# Antibody substitutions against an acyl dehydratase with a MaoC-like domain

Target, an acyl dehydratase with a MaoC-like domain: MSKMYFEDYVVGSEHPLGSYTVTEEEIISFARQYDPQPFHVDKAAAEQSIYGGLISSGWMTCGIIMRLLVQSMGDRSTSMGSPGVDEVRWIKPVYAGDTLTAVLRILEARPSSSKPDRGVVMTQWVATNQKGEVVCTVKGMGMYKRRPA

Starting antibody Fv, with heavy (H:) and light (L:) chains each numbered sequentially and target residues left unprefixed: VH: DVQLQESGPSLVKPSQTLSLTCSVTGDSVTQDLWSWIRKFPGNRLEYMGYVTIFGSTYYNPSLKSRISITRDTSKNQYYLDLNSVTTEDTATYYCANLADDYWGQGTLVTVSA VL: DIVLTQSPATLSVTPGNSVSLSCRASQSINFILHWYQQKSHESPRLLIKYAYIRASGIPSRFRGRGRGTRFRLSINSVETEDFGMYFCQQTKKAPKTFGGGTKLEIK

Predicted starting complex, target first:
């Protein structure tokens, strides 16, 4: 498989990340470790909440999208990491049993002027549930190696 | 909650520049990608191009030498200029955000002597 | 550019019957294919995103299928409000492109 270099991240394109079905067990396991709010760890409490059922931590949803991103690239990745994210939006709850479909939208791409081996790509992760609702977006940037000469 | 509206002339003479404005409410022209699309009389849709969050532009190669998309962040508007028009540019022109289902109502522009 | 070929160009149907519309891509676009409906004097309306996900508010009689290069839109039990143009669109590779459309008309 050919590597995905900076030049392959074309502005205005969408890259498929795949789909992931969220399980109750994952929701509870993640939340016990990192976000132990009642509506993430306790089904009865969640059913009595404004959500009406057990929901994923927003941070777990971000992790799912990152997992899909990493898995979609595999050995083709030329990622050099990221200095951060600009915006995370948790637009809709993610319930046990939901299937999330994710894409990477390419918003901007700029070669680094100070470091010629790389470029910076501004991206948006978009996760959509089985009902057609966007549940999470993450705007940020990644650094990628430029194609060798 | 996002609304887009096209404005501009409905008639343009051949060889002139077609200029349209899209007014955006409910979102900022700096917070999304904003596009122009046209529909020809035979119902064919053509994606024309867009402006990015930072003001960079992408154009359909078929239009690259003739098209310009710009924006004015203080007015929350973005613009289409299409140079050297011919009767083949007669179409309904739409502004739309790139990712979501927000479209303007469309404006018919006729290119005729 | 990625060319999307829609067939048939026109499809005549009696209300209550079911139809299927085809869209074929000139190269793989994975699942990055969308379906729009456009009625006369209206803006396009998104029906299906990412091959199979119904947009918000779209009735369950609309279903999308496909991956790679071959995609279909099914309409079960066509209603009178469903008549109009149907377009597929790919957004995987710039420039974004539309299919030539299928006109759904009353038989």
């Amino acid at each position: 498989m050919s590597k995905m270099y900076f030049e392959d991240y074309v502005v205005g394109s969408e890259h498929p990340l795949g789909s992931y079905t969220v399980t109750e067990e994952e929701i509870i396991s993640f939340a016990r470790q990192y976000d132990p709010q009642p509506f993430h760890v306790d089904k009865a409490a969640a059913e009595q909440s404004i959500y009406g059922g057990l929901i994923s931590s927003g941070w777990m949803t971000c992790g799912i999208i990152m997992r899909l991103l990493v898995q979609s690239m595999g050995d083709r990745s030329t990622s050099m990491g990221s200095p951060g994210v600009d915006e995370v939006r948790w637009i809709k709850p993610v319930y046990a049993g939901d299937t999330l479909t994710a894409v990477l939208r390419i918003l901007e791409a700029r070669p680094s002027s100070s470091k010629p081996d790389r470029g910076v790509v501004m991206t948006q992760w978009v996760a959509t549930n089985q009902k057609g609702e966007v549940v999470c977006t993450v705007k940020g940037m990644g650094m990628y190696k430029r194609r060798p000469a | 909650d996002v609304q887009l509206q096209e404005s501009g002339p409905s008639l343009v003479k051949p060889s002139q520049t077609l200029s349209l404005t899209c007014s955006v409410t409910g979102d900022s022209v700096t917070q999304d990608l904003w596009s122009w699309i046209r529909k020809f009389p035979g119902n064919r849709l053509e994606y024309m191009g867009y402006v990015t969050i930072f003001g960079s532009t992408y154009y359909n190669p078929s239009l690259k030498s003739r098209i310009s998309i710009t924006r004015d962040t203080s007015k929350n508007q973005y613009y289409l200029d299409l140079n050297s028009v011919t009767t083949e540019d007669t179409a309904t022109y739409y502004c739309a955000n790139l990712a979501d289902d927000y479209w303007g109502q469309g404006t018919l522009v006729t290119v005729s002597a | 550019d990625i060319v999307l070929t829609q067939s048939p160009a026109t499809l005549s149907v009696t209300p209550g019957n079911s139809v299927s519309l085809s869209c074929r891509a000139s190269q793989s676009i994975n699942f990055i294919l969308h379906w729009y409906q456009q009625k006369s004097h209206e803006s396009p309306r998104l029906l299906i995103k990412y091959a199979y996900i119904r947009a918000s508010g779209i009735p369950s009689r609309f279903r999308g299928r496909g991956r790679g290069t071959r995609f279909r839109l099914s309409i079960n039990s066509v209603e009178t409000e469903d008549f109009g143009m149907y377009f597929c669109q790919q957004t995987k590779k710039a420039p974004k492109t539309f299919g030539g459309g299928t006109k759904l008309e009353i038989k």

All structures and binding effects described here are computed rather than measured.

## Trial 1: L:Thr91Ser

Due to L:Thr91Ser, the predicted interaction is reinforced, and the variant becomes the current lead. This CDR-L3 residue keeps its backbone hydrogen bond with Glu14 but trades a second hydrogen bond for packing. Elsewhere, H:Phe54 gains contact with Arg110, while H:Ser56 loses its bond to Glu108. Shedding a methyl group may let the interface settle differently, though these mixed changes do not clearly explain the gain.

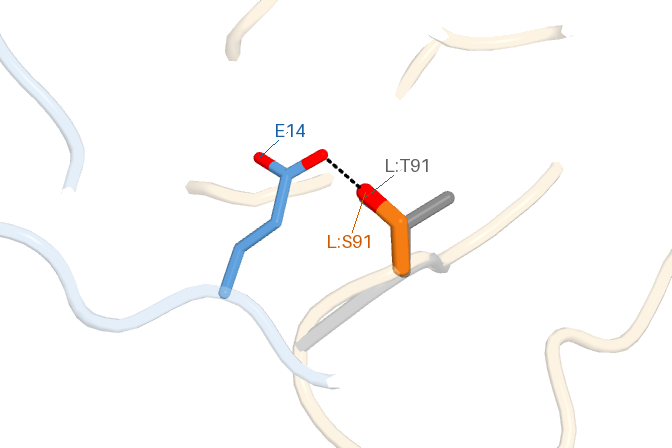
L:Thr91Ser beside Glu14, with the old side chain gray, the new one orange and target residues blue. In every panel, a dashed line is a polar contact in that particular model; the text counts only contacts that most of the models share.

## Trial 2: H:Thr52Asn

The H:Thr52Asn variant should bind much less tightly than the current lead and is dropped. The CDR-H2 threonine hydrogen-bonds to Glu108, whereas the variant cannot be placed reliably on the target. Asparagine can also donate hydrogen bonds, but its longer reach may not suit this spot.

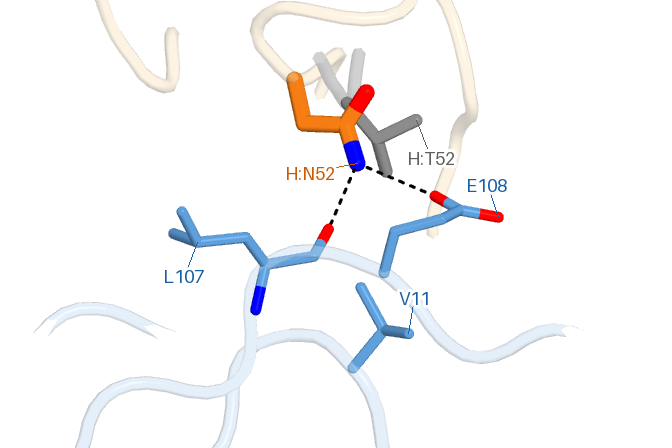
H:Thr52Asn with Val11, Leu107 and Glu108.

## Trial 3: H:Ser56Phe + L:Arg54Lys + L:Ala94Ile

With these three substitutions, the antibody is predicted to bind far less readily, so none is kept. H:Phe56 packs against Glu108, and L:Ile94 against Val10, Gly12 and Ser13, where the smaller originals made only glancing contact. L:Lys54, like the arginine, just brushes Lys131 and Gly132. Meanwhile, H:Ile53 loses Leu107 and L:Lys92 loses its backbone bond with Glu14. The added bulk may displace neighbors, but no single substitution can be blamed.

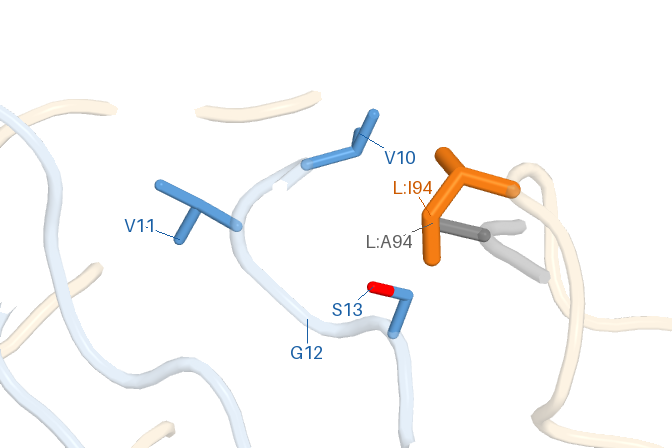
L:Ala94Ile with Val10, Val11, Gly12 and Ser13.

## Trial 4: L:Ile32Arg

L:Ile32Arg severely undermines the modelled interaction and is discarded. The CDR-L1 isoleucine rests against Glu14 and Pro16, and with arginine no dependable binding arrangement emerges. Although Glu14 offers an opposite charge, a long, charged side chain probably fits poorly in this packed position.

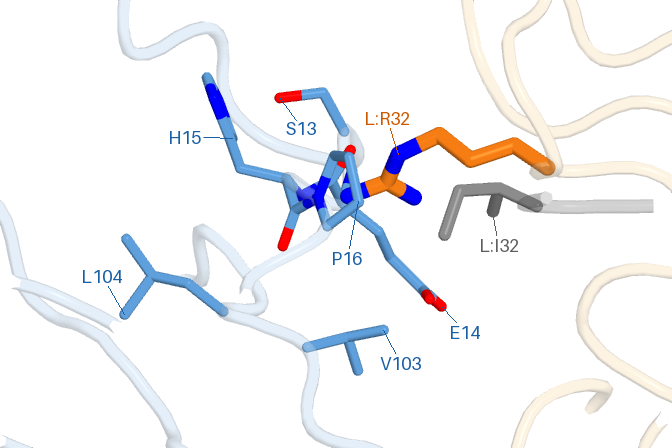
L:Ile32Arg, overlaid on the earlier design's pose, with Glu14, Pro16 and Val103.

## Trial 5: H:Leu33Pro + H:Ser56Pro + L:Tyr50His

This variant should bind far less tightly, and the current lead stands. In the lead, H:Leu33 packs against Leu107, H:Ser56 grazes Glu108, and L:Tyr50 hydrogen-bonds to Glu14 while contacting Val103. The variant's placement is uncertain. Prolines restrict the backbone and could distort both heavy-chain loops, and histidine is shorter than tyrosine, but these effects cannot be separated.

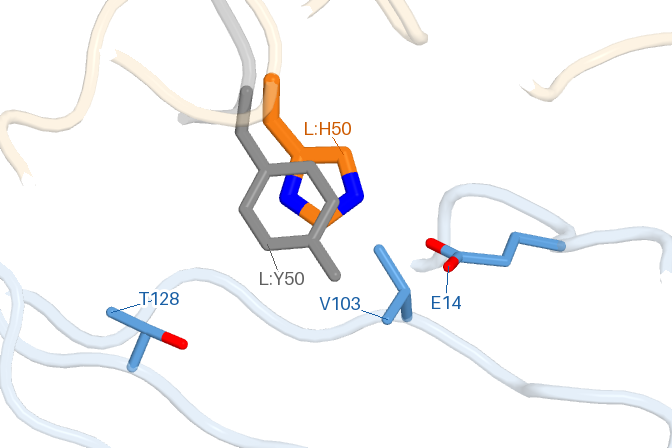
L:Tyr50His, overlaid on the earlier design's pose, with Glu14, Val103 and Thr128.

## Trial 6: L:Ile53His

Carrying L:Ile53His, the antibody is expected to bind less readily, so isoleucine stays. The CDR-L2 isoleucine lies against Thr101 and Thr128. Histidine instead contacts Gly132 and hydrogen-bonds to its backbone, while L:Lys49 loses its own bond there and L:Lys96 loses one to Gly12. The new polar contact seems a poor exchange for nonpolar packing on the threonines.

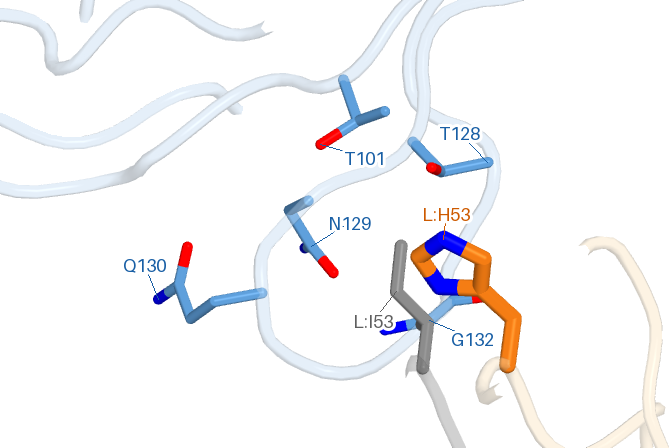
L:Ile53His with Thr101, Thr128 and Gly132.

## Trial 7: L:Tyr50Phe

Due to L:Tyr50Phe, the predicted interaction is greatly weakened, and the substitution is not kept. Phenylalanine retains the CDR-L2 ring that meets Val103 but lacks the hydroxyl that bonds to Glu14. The variant finds no trustworthy placement, which suggests that the current lead relies on that bond.

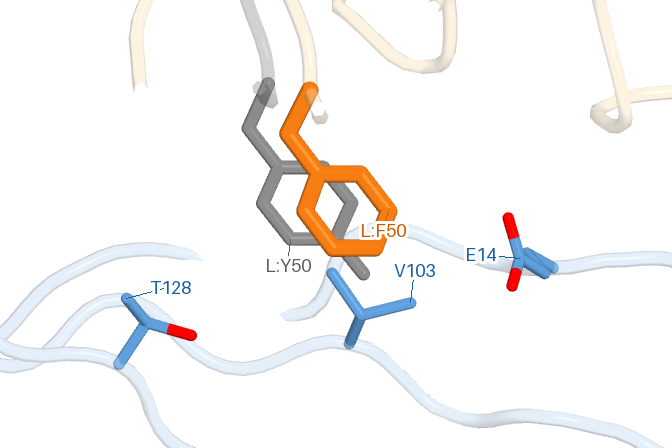
L:Tyr50Phe with Glu14, Val103 and Thr128.

## Trial 8: L:Ala94Met

The L:Ala94Met variant should bind more tightly and becomes the current lead. The CDR-L3 alanine only skims the stretch from Val10 to Ser13, whereas methionine packs against Val10 and Gly12. H:Ser56 regains its bond to Glu108, although L:Lys92 loses its backbone bond with Glu14. Flexible, unbranched methionine plausibly fills this space better than alanine. Isoleucine also reached it in trial 3, but was never tested alone.

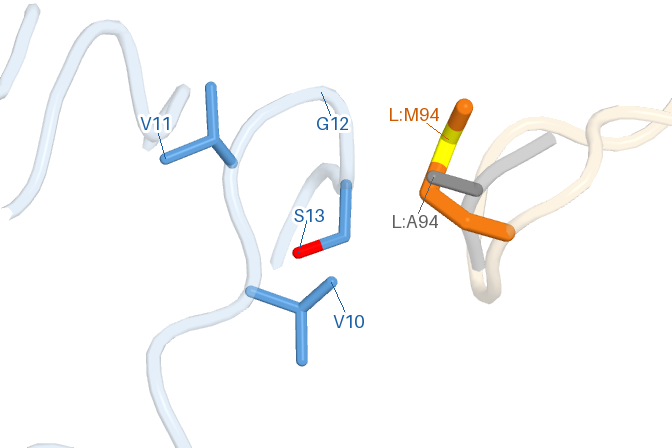
L:Ala94Met with Val10, Val11, Gly12 and Ser13.

## Trial 9: L:Phe31Leu + L:Ile53Thr + L:Arg54Lys

With this trio, the antibody is predicted to bind less readily, and the current lead is retained. L:Phe31 in CDR-L1 covers Pro16, Thr101 and Val103, but leucine leaves Pro16 and only grazes the other two. L:Thr53 also gives up Thr101. L:Lys54 gains a backbone bond with Gly132 as L:Lys49 loses one. Thinner nonpolar coverage is a likely cause, though individual effects are unresolved.

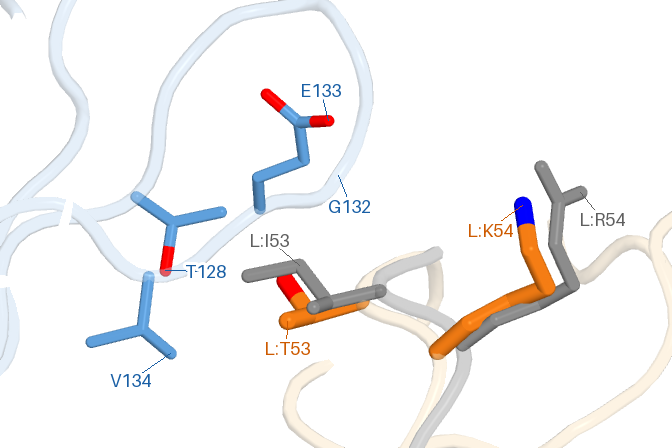
L:Ile53Thr + L:Arg54Lys, with the old binder overlaid on the new pose, beside Thr128, Gly132 and Val134.

## Trial 10: H:Asp32Glu + L:Lys49Tyr + L:Lys96Thr

These substitutions sharply undermine the computed interaction and are set aside. In CDR-H1, H:Asp32 forms a salt bridge with Arg105, while the longer glutamate pairs with Lys139 and touches Leu107. Both light-chain lysines hydrogen-bond to target backbone, framework L:Lys49 at Gly132 and L:Lys96 at Gly12. The tyrosine packs against Val134 instead, and the threonine makes no lasting contact. Any of these polar losses could contribute.

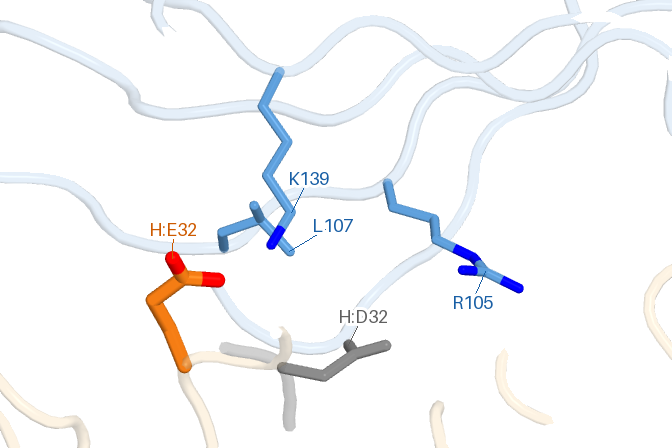
H:Asp32Glu with Arg105, Leu107 and Lys139.

## Trial 11: H:Ala99Phe

The H:Ala99Phe variant should bind about as well as the current lead, which stays in place. The CDR-H3 alanine packs against Arg105, and phenylalanine extends that contact to Val126. There appears to be room for a ring, but the extra contact alone brings no evident benefit.

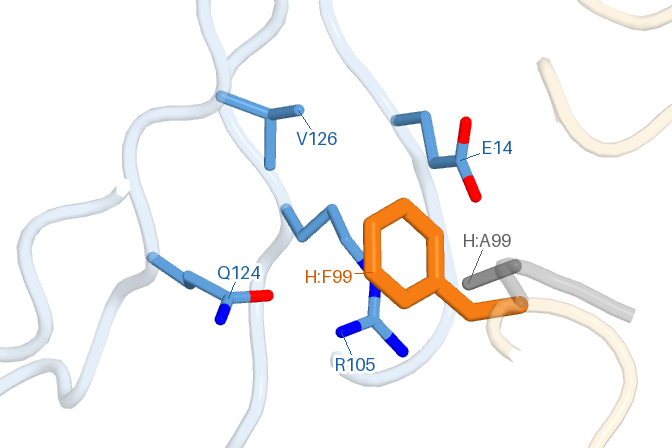
H:Ala99Phe with Glu14, Arg105 and Val126.

## Trial 12: L:Tyr50Phe

Given L:Tyr50Phe, the antibody is now predicted to bind much as before, and tyrosine is retained. Phenylalanine keeps Val103 but loses both the bond and the packing with Glu14. The same substitution was very costly in trial 7, before L:Met94 was present. The methionine's packing may make the hydroxyl dispensable, so a substitution's effect can depend on its background.

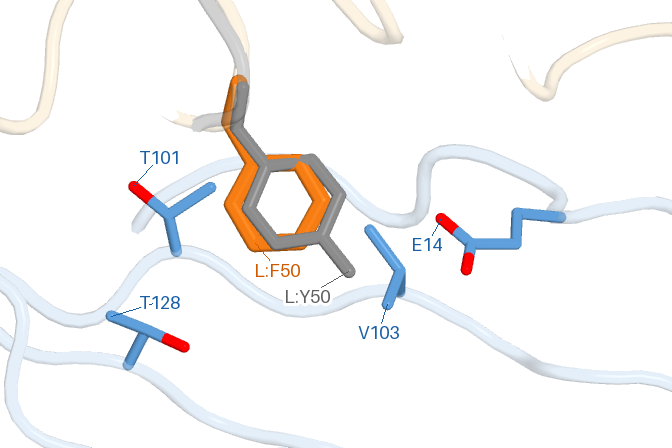
L:Tyr50Phe with Glu14, Thr101, Val103 and Thr128.

## Trial 13: H:Phe54Leu + L:Tyr50Phe + L:Ser91Val

Due to this combination, the predicted interaction is badly undermined, and the current lead is unchanged. H:Phe54 in CDR-H2 lies against Glu108 and Met122, while L:Tyr50 and L:Ser91 both engage Glu14. The variant has no reliable placement. Since L:Tyr50Phe alone is tolerated in this lead, the loss probably involves the missing heavy-chain ring, the branched valine, or several changes acting together.

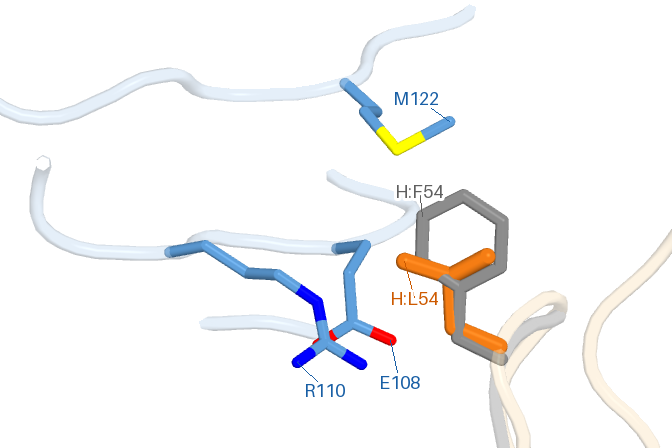
H:Phe54Leu with Glu108, Arg110 and Met122.

## Trial 14: L:Ile53Gln

The L:Ile53Gln variant should bind less tightly and is not adopted. Glutamine keeps contact with Thr128 and Gly132 and adds a hydrogen bond to Thr128, but loses Thr101. L:Lys49 also loses its bond to Gly132. Histidine and threonine likewise gave up Thr101, suggesting that nonpolar packing here is worth more than a new hydrogen bond.

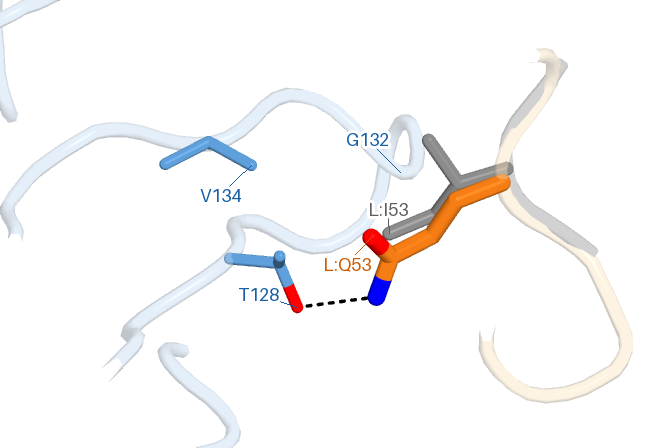
L:Ile53Gln, with the old binder overlaid on the new pose, beside Thr128, Gly132 and Val134.

## Trial 15: H:Ala99Phe + L:Ala55Met + L:Lys92Ile

With these three substitutions, the antibody is expected to bind more readily, and all pass into the current lead. H:Phe99 reaches Glu14 and Val126 as well as Arg105. L:Met55 brushes Lys131 and Gly132, where alanine had no stable contact, and L:Ile92 replaces lysine against Pro16, a natural partner for a nonpolar side chain. L:Ser91 gains a hydrogen bond to Glu14, while L:Lys49 loses Gly132. H:Ala99Phe was neutral alone, so the gain seems to need at least one of its companions.

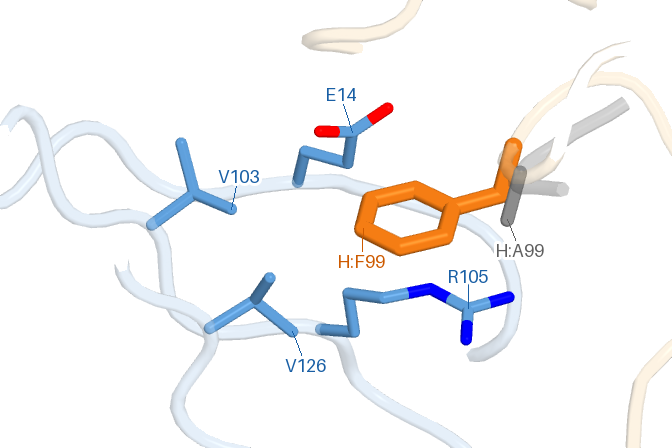
H:Ala99Phe with Glu14, Val103, Arg105 and Val126.

## Trial 16: L:Tyr52Phe

L:Tyr52Phe leaves the modelled interaction essentially undisturbed, and the current lead keeps tyrosine. This CDR-L2 residue hydrogen-bonds to Ser19 and Thr101, which phenylalanine only lightly touches. The bonds may add little because water can satisfy the same groups.

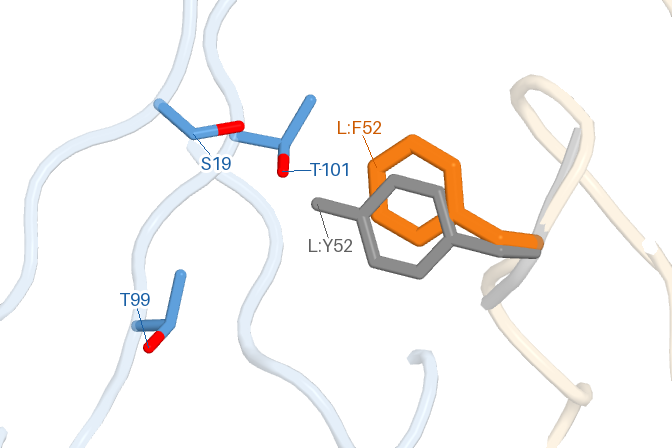
L:Tyr52Phe with Ser19, Thr99 and Thr101.

## The final design

The best design overall comes from trial 15 and carries H:Ala99Phe + L:Ala55Met + L:Thr91Ser + L:Lys92Ile + L:Ala94Met. It is predicted to bind far better than the starting antibody, with a confidently modelled interface.

Final sequence: VH: DVQLQESGPSLVKPSQTLSLTCSVTGDSVTQDLWSWIRKFPGNRLEYMGYVTIFGSTYYNPSLKSRISITRDTSKNQYYLDLNSVTTEDTATYYCANLFDDYWGQGTLVTVSA VL: DIVLTQSPATLSVTPGNSVSLSCRASQSINFILHWYQQKSHESPRLLIKYAYIRMSGIPSRFRGRGRGTRFRLSINSVETEDFGMYFCQQSIKMPKTFGGGTKLEIK

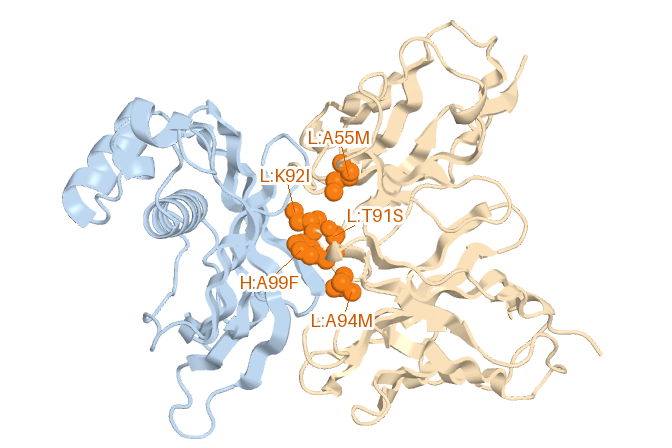
The final complex, with the target pale blue, the binder pale orange and side chains that differ from the start as orange spheres.

## What this target wants from a binder

The predictions favor nonpolar coverage of the target's strands: L:Phe31, L:Ile32 and L:Ile92 around Pro16, L:Ile53 on Thr101 and Thr128, and flexible L:Met94 on Val10 and Gly12. H:Leu33 against Leu107, H:Phe54 against Met122 and H:Phe99 against Arg105 and Val126 extend this surface, though none is shown to be essential alone.

Among polar contacts, they favor a small L:Ser91 at Glu14 and H:Thr52 at Glu108, with the salt bridge from H:Asp32 to Arg105 retained throughout the leads. The hydroxyl of L:Tyr52 appears optional, while that of L:Tyr50 is safer kept because its importance varies with the background.

The predictions disfavor arginine in place of L:Ile32, asparagine in place of H:Thr52, and polar replacements for L:Ile53, even those that gain a hydrogen bond. Prolines in the heavy-chain loops and smaller replacements for the contacting phenylalanines also call for caution, although they were tested only in combinations.